Student: The surface this binder covers is a stretch of strand and its flanking loops on a bacterial endonuclease domain-containing protein.

The target's sequence is: MFTHTERILWHELCGRRLAGLKFRRQYPVGPYIVDFFCAEKKLVIEIDGDSHVDDLEREAIRTEWLENQGFRVMRFTNREVNKLMTSVLDVIKE

The 65-residue minibinder starts as: MSPEEREFAEGVARVAARRDRTGDPEALARAALENLRENEDDEDEIRRHGRNAARVILEQARRRQ

The predicted pose of the binder on its target:
Amino acid sequence: MFTHTERILWHELCGRRLAGLKFRRQYPVGPYIVDFFCAEKKLVIEIDGDSHVDDLEREAIRTEWLENQGFRVMRFTNREVNKLMTSVLDVIKE
Amino acid sequence: MSPEEREFAEGVARVAARRDRTGDPEALARAALENLRENEDDEDEIRRHGRNAARVILEQARRRQ
């Protein structure tokens, strides 16, 4: 299911709107389902909410696994996506 | 089904399970297709991945007896 933040970011990414790059959402990568994925850049994008310490450890294991497979993992907060979309998109394009 | 195709199909089945809470194999297969249609442009690839996911969904349902 879409959160509001996921929806507004997807609107910017879908249909090759960002630099002609193909993004996928809710995409399986190994044992994980990632928020957004671009195969061409080997890029995983995650939108982080507030988490307990246990969630942070689990997220670190997830990130390490993805990086060991050669993926670059970017994490953005809900606030960054809602308030700083232009900057978020600039970082993703790089 | 190759190992790579099976891994992906299992992933799509997991995505379907996050979208459909009934657990009904037909509903899960439809949820898998919804995800594939959001992400893929090629109808032949959508159908191929959808068939693979449906096969995995059925296999998993059979194991629950």

How should I read the comparisons?

Tutor: Every structure and change in binding is a computational prediction, not a measurement. Each candidate is built on and compared with the working design, the best so far.

Student: What does V15I/N35W/R47E do to the binder?

Tutor: Its Val15 rests against target Gln26 and Ile33, its Asn35 hydrogen-bonds to the Gln26 backbone, and its Arg47 has no stable contact. The candidate ranks far lower, with no reliable placement. Tryptophan may sacrifice the hydrogen bond and crowd the strand, but the substitutions cannot be separated.

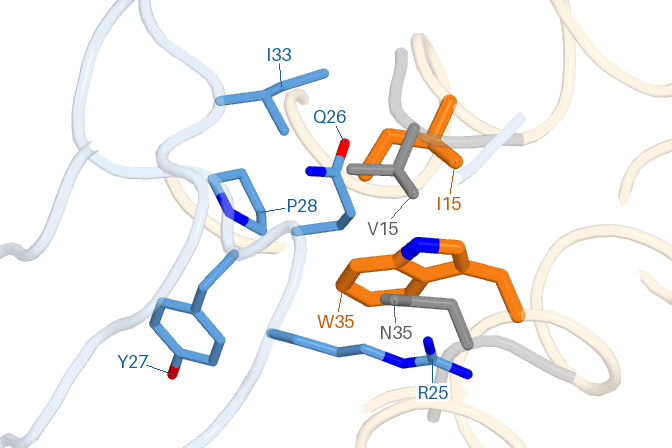
V15I and N35W are shown near target Gln26 and Ile33, with old side chains gray, new ones orange and target residues blue. In every panel, a dashed line is a polar contact in that particular model; the discussion ignores those that don't recur across predictions.

Student: What about F8Y?

Tutor: Phe8, in the binder's first helix, lies against target Tyr27 and Pro28. Predicted affinity is far lower, and the pose becomes uncertain. Tyrosine adds only a hydroxyl, so this hydrophobic patch probably lacks room or a partner for it.

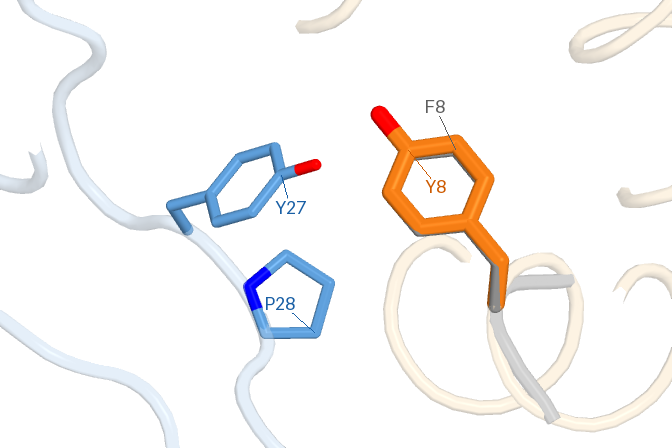
F8Y is overlaid on the earlier pose beside target Tyr27 and Pro28.

Student: And F8G/V12I/R14A?

Tutor: Besides Phe8, this replaces binder Val12, which grazes target Pro28, and Arg14, which hydrogen-bonds to the target's Gly30 backbone. It scores far below the working design, without a dependable pose. Glycine removes the ring and can destabilize a helix, though the other substitutions may contribute.

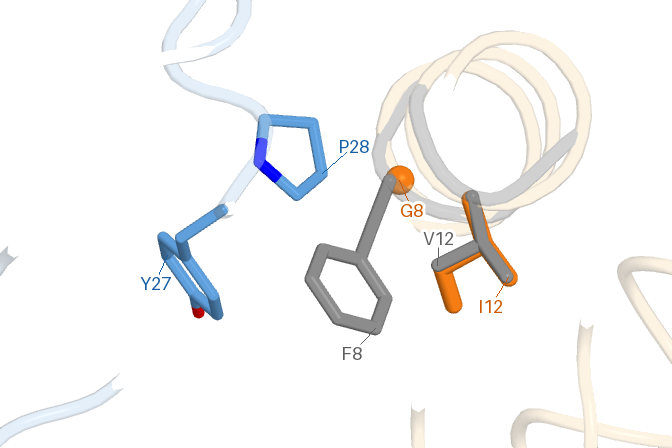
F8G and V12I are superimposed on the earlier pose near target Tyr27 and Pro28.

Student: How does D41S fare?

Tutor: Asp41, in a binder loop, forms a salt bridge with target Lys22. Serine is predicted to weaken binding greatly. No clear pose emerges, suggesting that the charge pair helps anchor the loop.

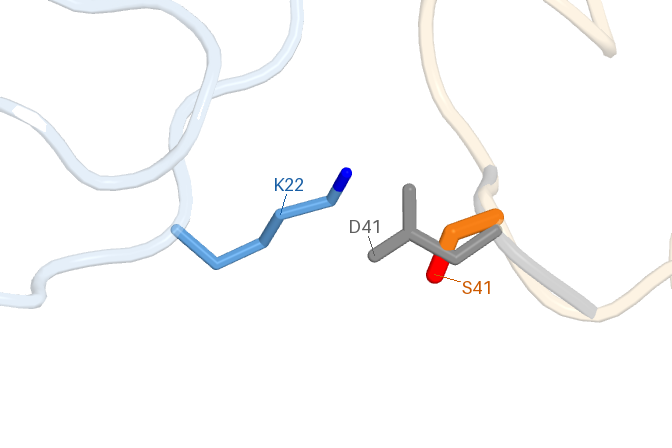
D41S is laid onto the earlier pose beside target Lys22.

Student: What happens with E40F/R47E?

Tutor: Glu40, in that same loop, pairs with target Arg24, while binder Arg47 in the third helix has no steady partner. This ranks lower. Phe40 packs against target Tyr27. Binder Arg19 gains a hydrogen bond to target Gln26, and binder Asn39 shifts a backbone hydrogen bond from target Lys22 to Arg24. The packing may not repay the lost salt bridge, or R47E may carry a cost.

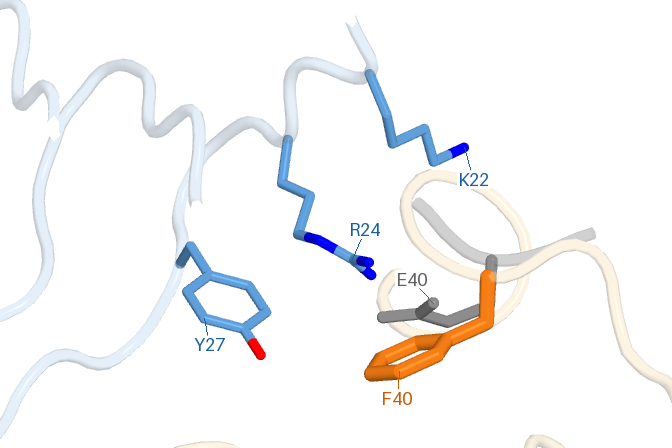
E40F appears among target Lys22, Arg24 and Tyr27.

Student: What about R14N?

Tutor: Binder Arg14 reaches the backbone of target Gly30. With asparagine, predicted affinity is much lower and placement is unreliable. The shorter side chain plausibly cannot reach that target loop.

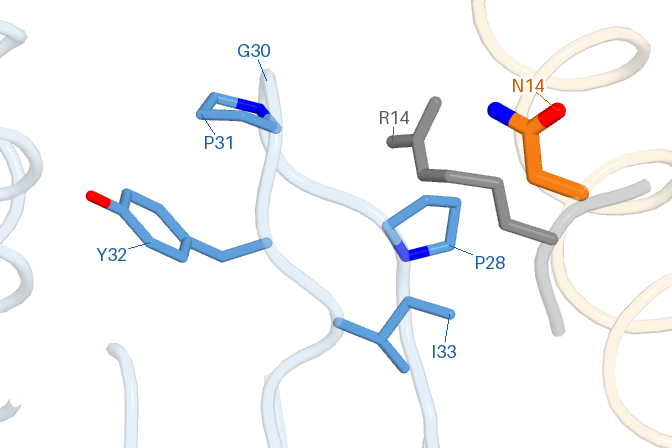
R14N is drawn near target Gly30, Pro31 and Ile33.

Student: And V12L?

Tutor: Val12, in the binder's first helix, only brushes target Pro28. Leucine is predicted to strengthen binding, and this becomes the working design. Both Leu12 and binder Val15 now pack against Pro28, so the extra reach probably fills a gap beside the proline ring.

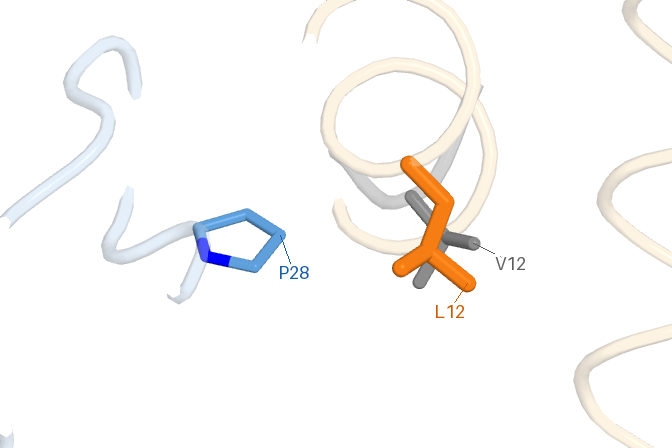
V12L is shown beside target Pro28.

Student: What does E40F/R47E do with Leu12 present?

Tutor: Here binder Glu40 lies against target Arg24 as well as pairing with its charge, and Arg47 still lacks a partner. The candidate scores below the working design. Phe40 again meets target Tyr27, and binder Asn39 gains a backbone hydrogen bond to Arg24, apparently too little to offset the costs of the pair.

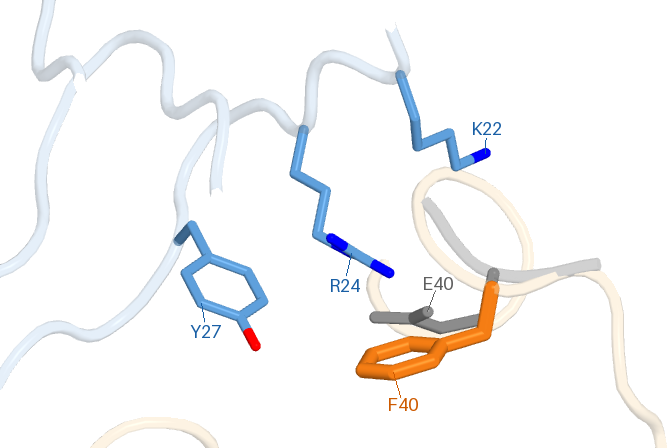
E40F is drawn with target Lys22, Arg24 and Tyr27.

Student: How about E40D?

Tutor: This shortens the binder side chain that pairs with target Arg24. It is predicted to impair binding. Asp40 merely grazes target Lys22, and binder Asp41 loses its salt bridge to that lysine. Keeping the charge seems insufficient without the reach.

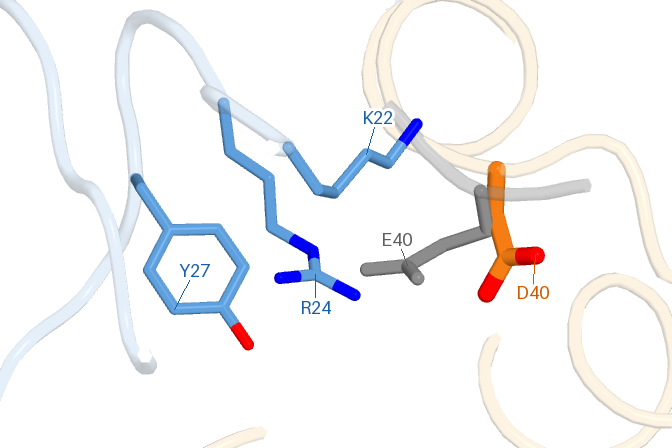
E40D appears near target Lys22, Arg24 and Tyr27.

Student: What comes of L12A/R14K/R18L?

Tutor: Binder Leu12 covers target Pro28, Arg14 hydrogen-bonds to the target backbone at Gly30 and Pro31, and Arg18 leans on target Ile33. The candidate ranks far lower and has no trustworthy pose. Three first-helix contacts change together, so any could be responsible.

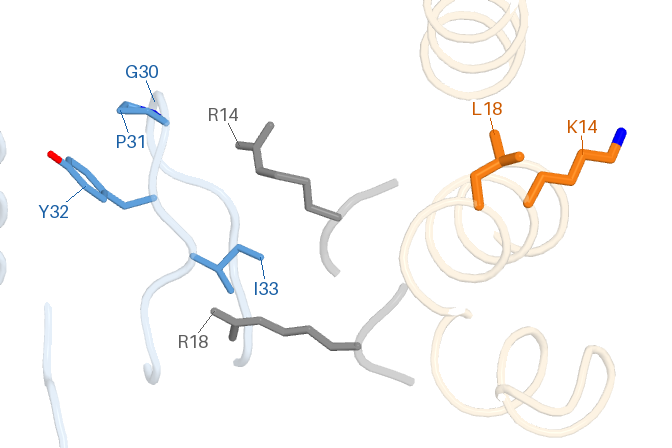
R14K and R18L are overlaid on the earlier pose near target Gly30, Pro31 and Ile33.

Student: And R14Q/E40F?

Tutor: That replaces the arginine bonded to target Gly30 and Pro31 and the glutamate paired with target Arg24. Predicted affinity is higher, and both substitutions carry forward. Gln14 packs against target Ile33, and Phe40 against target Tyr27. Binder Arg18 and Asn39 gain backbone hydrogen bonds to target Met1 and Arg24 respectively, while binder Val15 leaves Pro28. Since E40F ranks lower alongside R47E, glutamine may supply the gain, but no candidate isolates it.

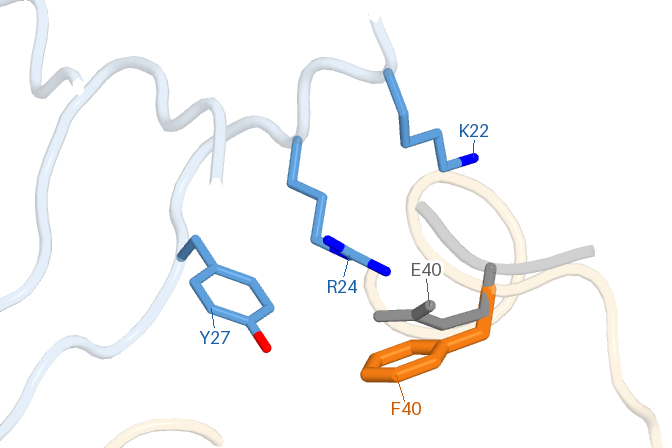
E40F is shown alongside target Lys22, Arg24 and Tyr27.

Student: What does L12T/R21K do?

Tutor: Binder Leu12 sits against target Pro28, and the binder's loop residue Arg21 skims target Met1. This scores far below the working design. Thr12 hardly reaches Pro28, Lys21 holds no contact, and binder Asn39 loses its backbone bond to target Lys22. Given the V12L result, lost hydrophobic packing is the likelier cause.

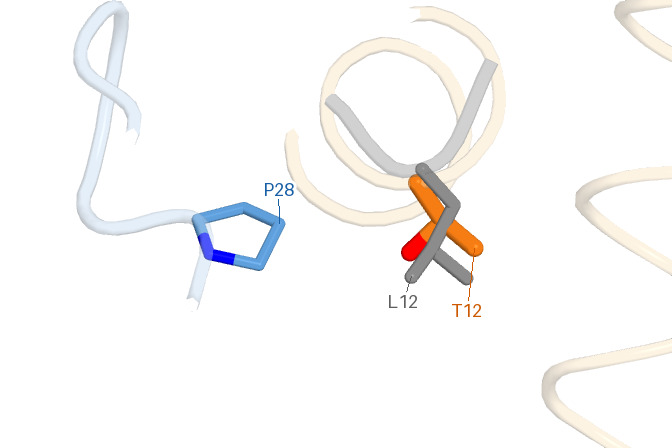
L12T appears beside target Pro28.

Student: How about F8D/V15F/R21E?

Tutor: Binder Phe8 contacts target Tyr27 and Pro28, Val15 contacts target Gln26 and Ile33, and Arg21 just reaches target Met1. The combination is predicted to weaken binding sharply, leaving the pose unresolved. A charge on the hydrophobic patch and crowding at position 15 are both plausible causes.

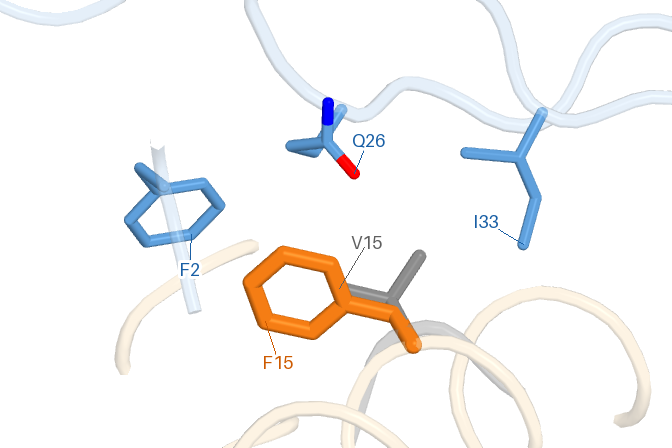
V15F is superimposed on the earlier pose near target Phe2, Gln26 and Ile33.

Student: And Q14R/R55E?

Tutor: Binder Gln14 rests on target Ile33, while Arg55, in the binder's third helix, has no lasting contact. The candidate ranks lower. Arg14 regains its bond to target Gly30 and meets Pro31, but binder Glu7, Val15 and Arg18 lose contacts with target Gly30, Gln26 and Met1 respectively. Arginine may shift the first helix, although R55E cannot be excluded.

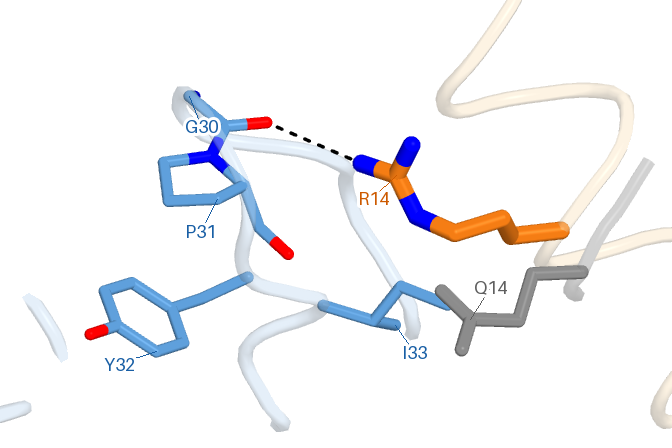
Q14R is drawn near target Gly30, Pro31 and Ile33.

Student: What happens with R19T/R47E/R55E?

Tutor: Binder Arg19 touches target Phe2 but lies near the similarly positive target Arg25, and the other two arginines lack steady contacts. This is predicted to improve binding and becomes the working design. Thr19 only brushes target Met1, and binder Arg18 loses its backbone bond there. However, binder Glu38 now hydrogen-bonds to target Trp10 and packs against both Trp10 and Arg25. Relieving repulsion may let it settle, and the lower net charge may suit this basic surface, but the credit cannot be divided.

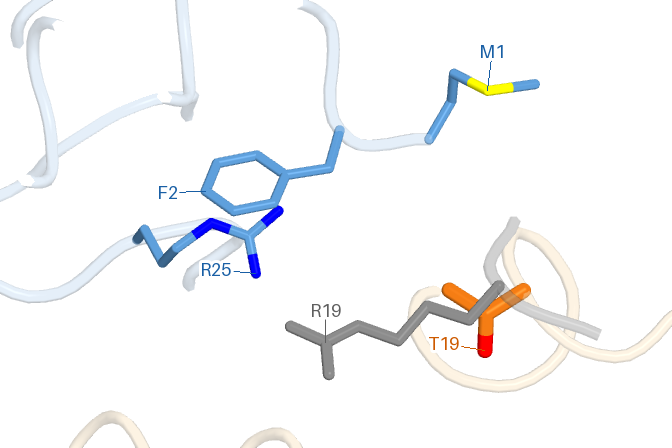
R19T is shown with target Met1, Phe2 and Arg25.

Student: What about L12F/Q14A/E38I?

Tutor: Binder Leu12 and Gln14 cover target Pro28 and Ile33, while Glu38, in the second helix, engages target Trp10 and forms a salt bridge with Arg25. Predicted affinity is far lower, with no convincing pose. Isoleucine cannot make glutamate's polar bonds, and the other substitutions may spoil the packing.

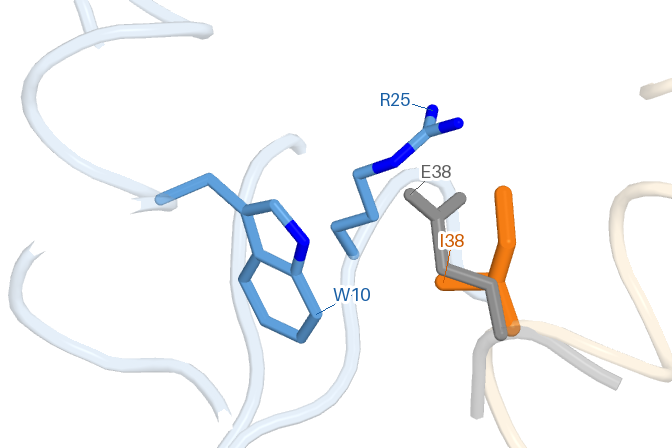
E38I appears beside target Trp10 and Arg25.

Student: Which design ranks highest overall?

Tutor: The one carrying V12L/R14Q/R19T/E40F/R47E/R55E, which scores far above the start and has a confidently predicted interface.

Its sequence is: MSPEEREFAEGLAQVAARTDRTGDPEALARAALENLRENFDDEDEIERHGRNAAEVILEQARRRQ

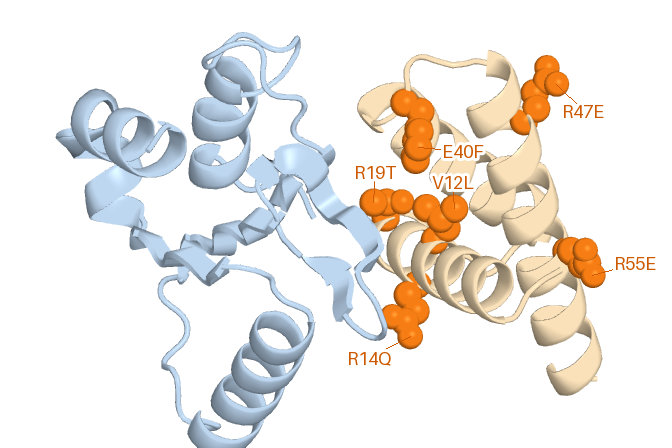
The final complex shows the target in pale blue and the binder in pale orange, with side chains changed from the start as orange spheres.

Student: So what does this target want from a binder?

Tutor: The predictions favor hydrophobic cover over target Tyr27 and Pro28, supplied by binder Phe8, Leu12 and, in combination with Gln14, Phe40. Only leucine's gain is shown in isolation. Binder Gln14, Val15 and Arg18 add packing around target Ile33.

Along the strand, the favored design keeps binder Asn35 and Asn39 for hydrogen bonds to the target backbone. It uses acidic side chains against the basic surface: binder Glu38 for target Arg25 and nearby Trp10, and binder Asp41 for target Lys22.

The predictions argue against tyrosine at binder position 8, asparagine at 14, aspartate at 40 and serine at 41. Less certainly, since the evidence comes from combined substitutions, they disfavor small side chains at 12, extra bulk at 15 or 35, and a positive charge at 19 beside target Arg25.